The site on this CENP-V/GFA domain-containing protein from Cystobacterineae posed a problem of mixed chemistry: a nanobody had to fit loops rich in proline and glycine while accommodating both acidic and basic side chains. All structures and binding effects described here were computed, not measured.

Target sequence: MPEKNDVIRTATCACGQVELEGRGPPIIHVECFCDDCQEGGRRIEALPNAPSPRGPLGGTDFLLYRKDRLRVSRGESLLSGFKLKDASETRRLVATCCNSGMFMDMGPGPHWYSVYGNRFTGELPPLELRTCTRFKPAGVELPKDVPNHPSFLSVRFMTKLFLAWIPMLLKR

Starting nanobody: QLQLVESGGGLVQAGGSMRLSCAASGSIRGYYMGWHRQAPGKQRELVAAIGNSRTYYDDSVKGRFTISRDNTKNTVYLQMNSLKVEDTAVYYCARLFGADPAKDYWGQGTQVTVSS

Modelled complex:
């Protein structure tokens, strides 16, 4: 597992003015089909000239990074967040210069950010699984390249989230 | 408005190769791009798609076709190898809007004919 903590991956908005840096490997690379991601996608897509966060299969590609491994390296003042519901703690951050969805911040509890995978400009770790595939668009057949989980329940996914949480506990 | 222009189509013998190009009039950086095809009497179907990093291929072309992009030239390519008669179709380049195909930008198409 060389380059785990030294690798820098860069995610940018479509016009290049907003930049995120992810240090080291992400926790996991997933494609999500859940109802919230479908609605979040629709809201971003309704913005003028916004690139869709959803791919050709109708899923949303994410790289999950520990919060201490992701930073806004450029254009932070151009980020604006929205919530799907007033009571939600999850904000979807959009680069207002071009309306690119950049990442989700799920509030103070979760130890990670979910970064929209199509914002990254270099090579990524391979996709590991798809989740909530029961909500995929009608008529779409999913490839059999990775496990396609009908719900959010996946032992691999939860194990990786838990293992990433352990180092965060060791911080004062 | 974004305009997409396909080129490189034509007649080829089965087993042969062909490379399609799609030139965009504006930036394609940060968007999913795709190649679709429509055979006579059939519905248009997605053949391959490419984001910044990930690619998708229909099972019928996997291993034979390769999609690529050059954002500095605003161009997307489809390299087609080991062509079969059933690959005969009009091939369209698209800038994809995700789950709403009504918002996709489409080229005019280029004919690919594979003879046996």

Residues were numbered sequentially along each chain, without an antibody numbering scheme. Each step modified the incumbent, the best design so far.

The interaction made by the Arg54→His + Gly98→Ser variant was predicted to lose strength against the starting design. In CDR2, binder Arg54 had formed salt bridges with target Glu31 and Asp61, which the shorter, largely neutral histidine only grazed. In CDR3, Ser98 gained hydrogen bonds to target Ser52 and the backbone of target Arg54, apparently too little to compensate.

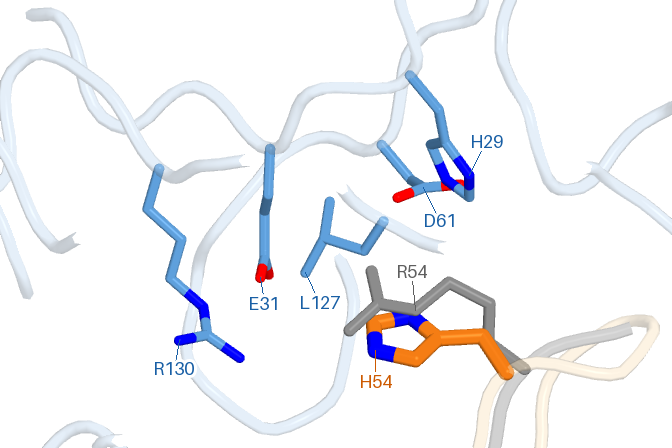
Arg54→His near target Glu31 and Asp61, with the old side chain gray, the new one orange and target residues blue. Only one of the repeated predictions is pictured each time, with dashes for its possible hydrogen bonds; the text goes by what most predictions agree on, which may be fewer bonds.

Predicted binding under Asn52→Glu + Arg54→Tyr was severely impaired. Binder Asn52 had hydrogen-bonded to target Asn118 and Phe120, but the variant could not be placed reliably, leaving its contacts unknown. Adding an acid while removing a cation near target Glu31 and Asp61 may have been unfavorable.

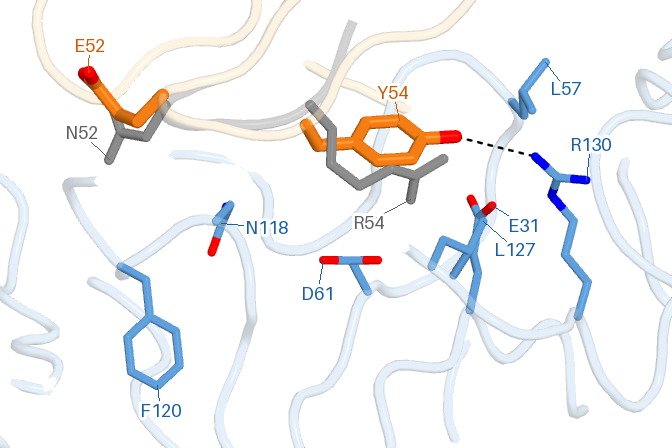
Asn52→Glu + Arg54→Tyr with target Glu31, Asp61, Asn118 and Phe120.

Here Tyr32→His lowered modelled binding. This CDR1 tyrosine had rested against target Arg54, Gly55, Pro56 and Asn118, and histidine retained all but Arg54. Some CDR2 packing also disappeared, although binder Phe97 gained a backbone hydrogen bond. The larger ring probably covered this surface better.

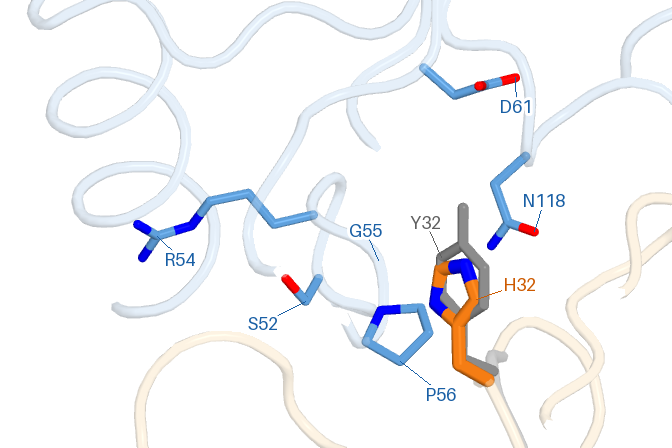
Tyr32→His with target Arg54, Gly55, Pro56 and Asn118.

In terms of predicted binding, Phe97→Lys was a large improvement, and the variant became the incumbent. Both side chains at this CDR3 position only brushed target Glu45 and Ser52, though a cation plausibly suited the nearby acid better than a hydrophobic ring. Elsewhere, binder Arg29 gained a hydrogen bond to the target Ala14 backbone, and binder Tyr31 and Arg95 gained bonds to target Asn49, while CDR2 shed some contacts. The benefit may therefore have been partly indirect.

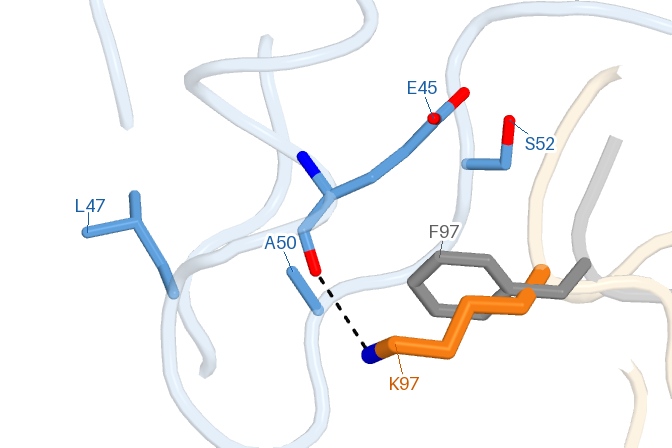
Phe97→Lys with target Glu45, Leu47, Ala50 and Ser52.

The Tyr31→Phe + Asp104→Asn variant gained predicted affinity, and both swaps joined Lys97 in the incumbent. Without its hydroxyl, binder residue 31 gave up hydrogen bonding to target Asn49 but spread its packing from Pro51 to include Asn49 and Ala50. The binder Gly98 backbone also gained a hydrogen bond to target Ser52. Binder residue 104 made no persistent contact in either form, but removing its charge could have contributed, so neither swap earned sole credit.

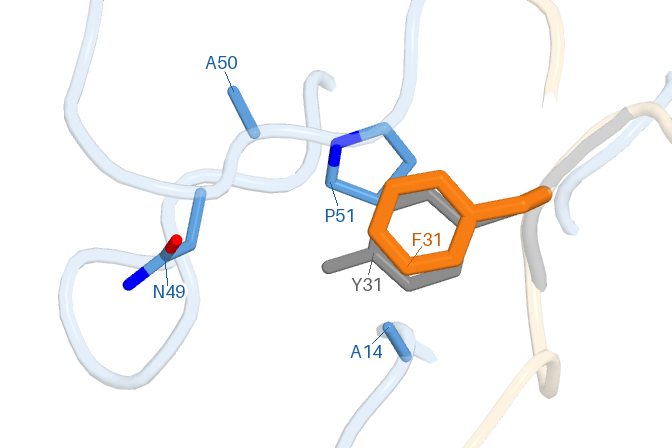
Tyr31→Phe with target Asn49, Ala50 and Pro51.

The modelled interaction of the Gly30→Asn variant roughly kept the incumbent's strength. Asparagine preserved the backbone hydrogen bonds to target Asn118 and Arg119, bonded to the Thr12 backbone and lay against Ala14, Pro51 and Arg119. These additions brought no evident benefit, and glycine stayed.

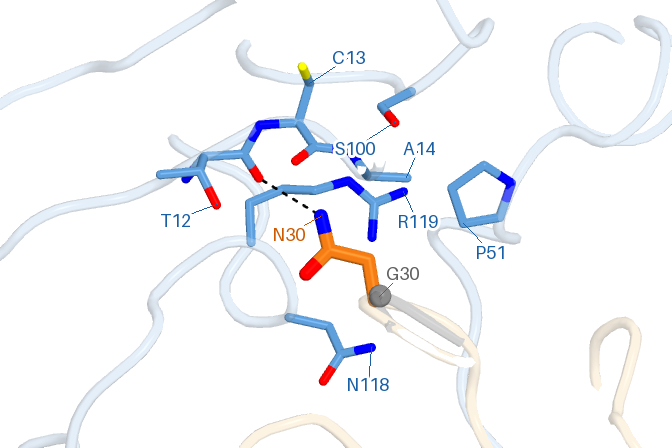
Gly30→Asn with target Thr12, Ala14, Asn118 and Arg119.

Binding under Phe31→Arg + Ser53→Met was predicted to be preserved. Binder Arg31 still met target Pro51 and hydrogen-bonded to the Asn49 backbone, while methionine replaced serine's marginal contacts with packing against target Thr121 and Gly122. Binder Arg54 lost its salt bridge to target Glu31, so gains and losses may have cancelled. Neither swap was retained.

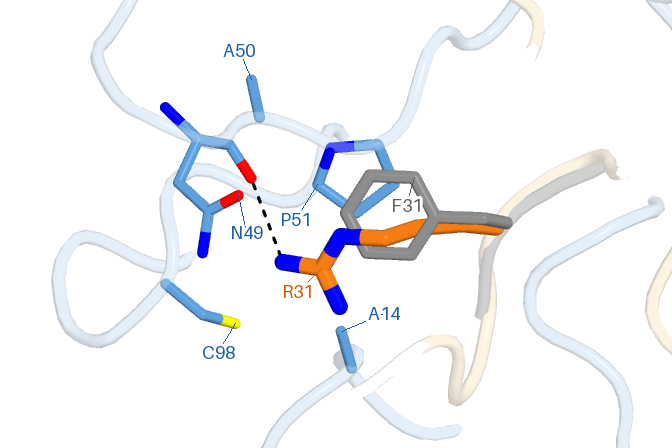
Phe31→Arg with target Asn49, Ala50 and Pro51.

At this step, Asn52→Tyr + Ser53→Ile lowered computed binding. Tyrosine leaned on target Thr121 and isoleucine on Gly122 and Glu123, but the hydrogen bonds from binder residue 52 to target Asn118 and Phe120 vanished. Binder Gly30 also lost its bond to target Asn118, suggesting that the added bulk disturbed neighboring CDR1.

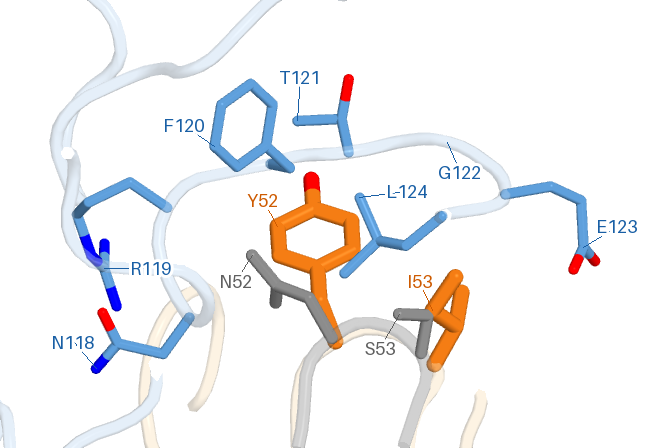
Asn52→Tyr + Ser53→Ile with the target segment from Asn118 to Leu124.

For predicted binding, Asn52→Ile + Lys97→His was a large setback. Isoleucine lay against target Arg119, Phe120 and Thr121 without asparagine's hydrogen bonds, and binder Gly30 again lost its bond to target Asn118. Histidine stayed against target Glu45 but lacked the hydrogen bond that lysine made to its backbone in the incumbent. Either swap, or both, could have been responsible.

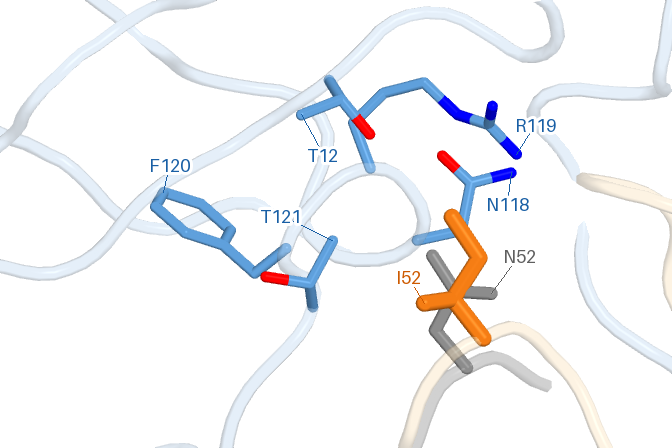
Asn52→Ile with target Asn118, Arg119, Phe120 and Thr121.

The Asn52→Gln variant kept its predicted affinity without displacing the incumbent. Glutamine lost asparagine's side-chain hydrogen bonds to the target backbone, yet retained its own backbone bond to target Asn118 and added packing against Thr121. Binder Ser53 gained a bond to the target Gly122 backbone. Backbone attachment to target Asn118 thus seemed more important than the exact reach of the amide.

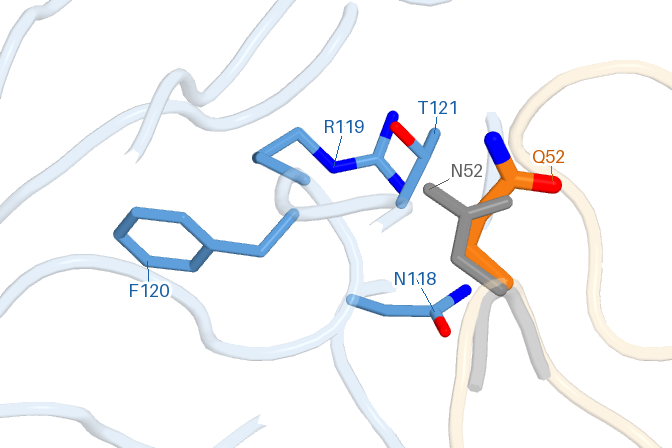
Asn52→Gln with target Asn118, Phe120 and Thr121.

The interaction made by the Ser53→Arg variant was computed to be about as strong as the incumbent's. Serine had only skimmed target Gly122 and Leu124, whereas arginine packed against both and Thr121, and hydrogen-bonded to the Gly122 backbone. The cost of ordering a long side chain may have offset these gains, and serine remained.

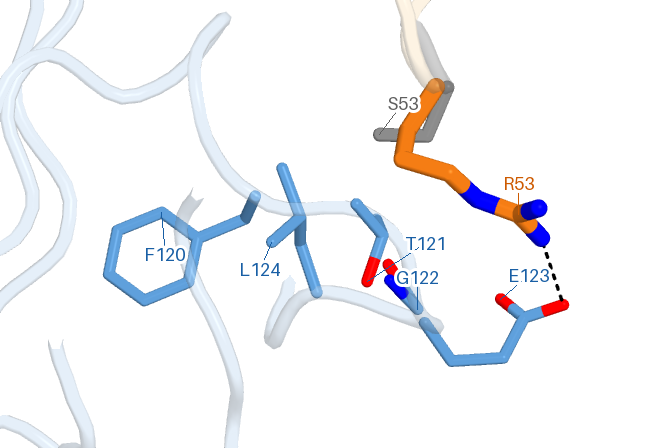
Ser53→Arg with target Thr121, Gly122 and Leu124.

Modelled binding under Arg29→Met + Ala99→Ser was preserved. Methionine maintained packing against target Ala14 but gave up arginine's hydrogen bonds to Thr12 and the Ala14 backbone. Serine settled against target Leu57, which alanine had scarcely reached. The lost bonds appeared dispensable or compensated, and the incumbent stood.

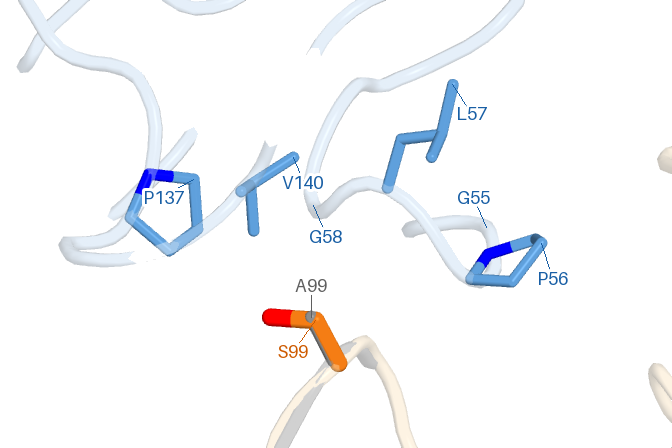
Ala99→Ser with target Pro56, Leu57, Pro137 and Val140.

Here Arg54→Leu + Gly98→Tyr lowered predicted binding. Leucine touched target Glu31 and Asp61 but could not pair with their charges. Tyrosine covered target Arg54, Gly55, Pro56 and Gly58, while glycine's backbone hydrogen bond to target Ser52 was lost. The new packing apparently failed to replace these polar interactions.

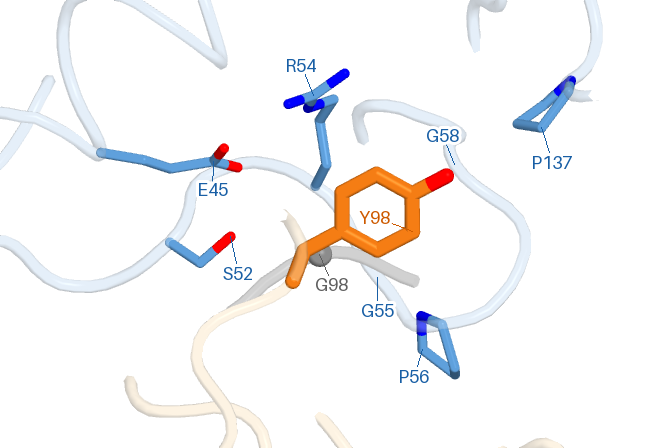
Gly98→Tyr with target Ser52, Arg54, Gly55, Pro56 and Gly58.

In terms of computed binding, Lys103→Tyr was neither a gain nor a loss. The swap removed a positive charge near target Arg54, and tyrosine found no lasting partner. Any repulsion there was probably mild, and lysine was kept.

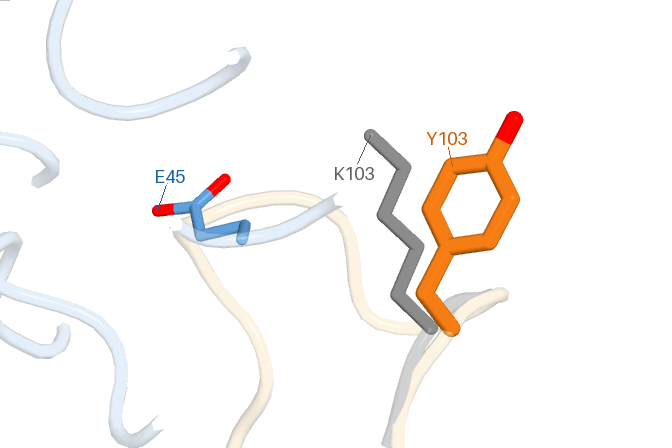
Lys103→Tyr with target Glu45.

The Tyr56→Ser variant was expected to keep its affinity. The binder's tyrosine had rested on target Leu57, whereas serine only grazed target Pro56, and the salt bridge from binder Arg54 to target Glu31 lapsed. The contacts did not explain why these losses were tolerated. The incumbent was unchanged.

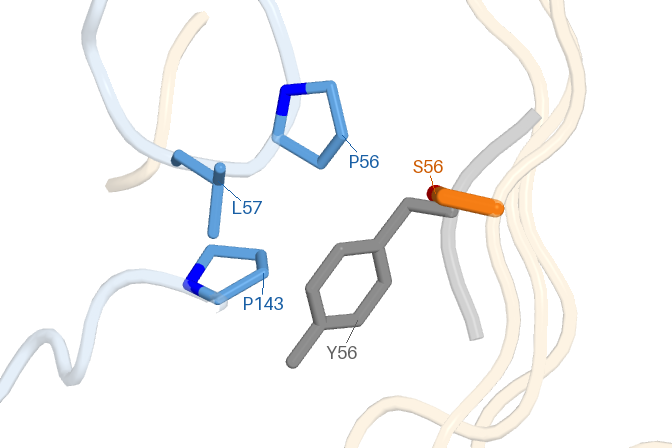
Tyr56→Ser with target Pro56, Leu57 and Pro143.

The predicted interaction of the Phe31→Met variant roughly matched the incumbent's strength. Methionine retained packing against target Pro51 but not Asn49 or Ala50, whose backbones instead accepted hydrogen bonds from binder Arg95. An aromatic ring thus seemed optional, although phenylalanine stayed.

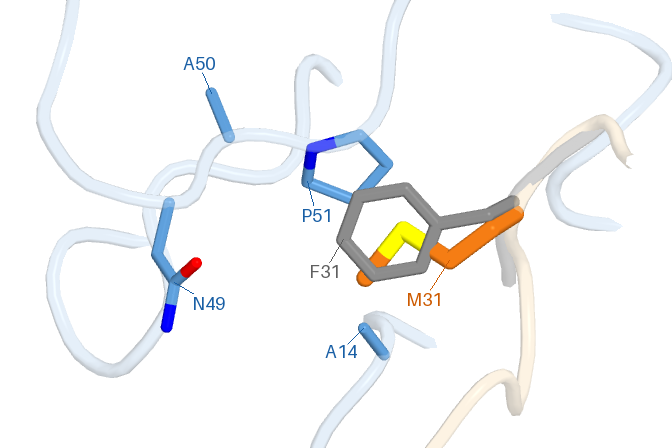
Phe31→Met with target Asn49, Ala50 and Pro51.

At this step, Lys97→Asn kept modelled binding steady and was not adopted. Asparagine remained against target Glu45 without lysine's hydrogen bond to its backbone. Neither that bond nor a positive charge appeared essential, suggesting that the earlier gain owed something to replacing phenylalanine with a polar, nonaromatic residue.

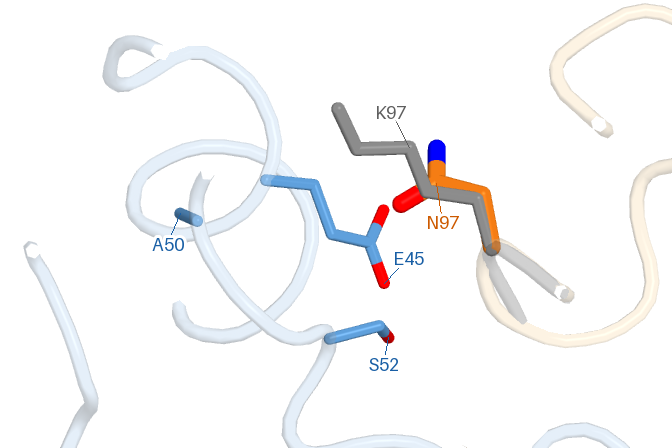
Lys97→Asn with target Glu45, Ala50 and Ser52.

Binding under Tyr32→Arg + Ser53→Trp was predicted to be severely impaired. Arginine hydrogen-bonded to the backbone of target Arg54 but retained only Gly55 among tyrosine's packing partners. Tryptophan spread across target Thr121 to Leu124, while binder Gly30 and Asn52 lost their backbone bonds to target Asn118. Disruption around that residue probably outweighed the new contacts, though the swaps were not tested separately.

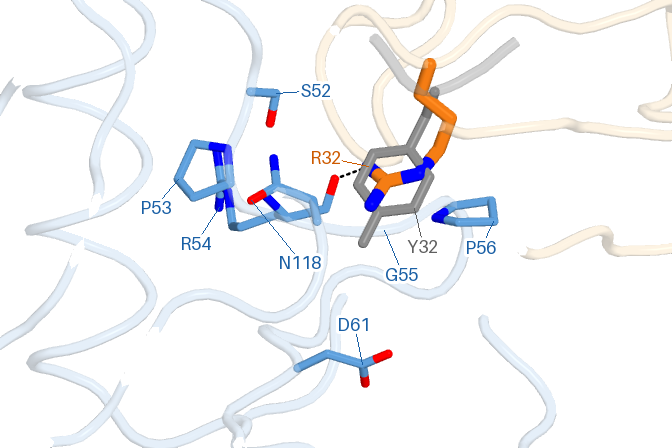
Tyr32→Arg with target Arg54, Gly55, Pro56 and Asn118.

The best design overall carried Tyr31→Phe + Phe97→Lys + Asp104→Asn. It had a confidently modelled interface and far better predicted binding than the start.

Final nanobody: QLQLVESGGGLVQAGGSMRLSCAASGSIRGFYMGWHRQAPGKQRELVAAIGNSRTYYDDSVKGRFTISRDNTKNTVYLQMNSLKVEDTAVYYCARLKGADPAKNYWGQGTQVTVSS

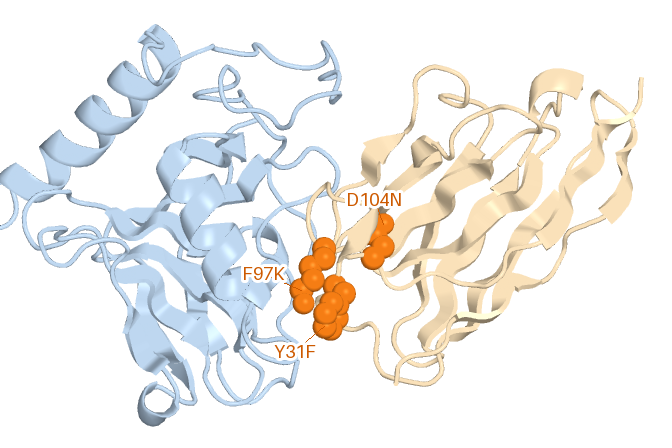
The final complex, with the target pale blue, the binder pale orange and side chains differing from the start as orange spheres.

Taken together, the predictions favored a binder whose backbone at positions 30 and 52 hydrogen-bonded to target Asn118, with an amide side chain at 52. They also favored binder Tyr32 across target Arg54 to Pro56, and binder Arg54 facing the target's acids, where pairing with Asp61 persisted in tolerated variants that lost the Glu31 bridge. Binder position 97 suited lysine or asparagine beside target Glu45. Binder position 31 accepted phenylalanine, methionine or arginine against target Pro51, each in designs with a neutral residue at 104.

The predictions argued against phenylalanine at binder position 97, histidine at 32, and combinations that removed binder Arg54 or Tyr32 or put tyrosine, isoleucine or glutamate at 52. Extra contacts from binder positions 30 and 53 offered no predicted advantage by themselves.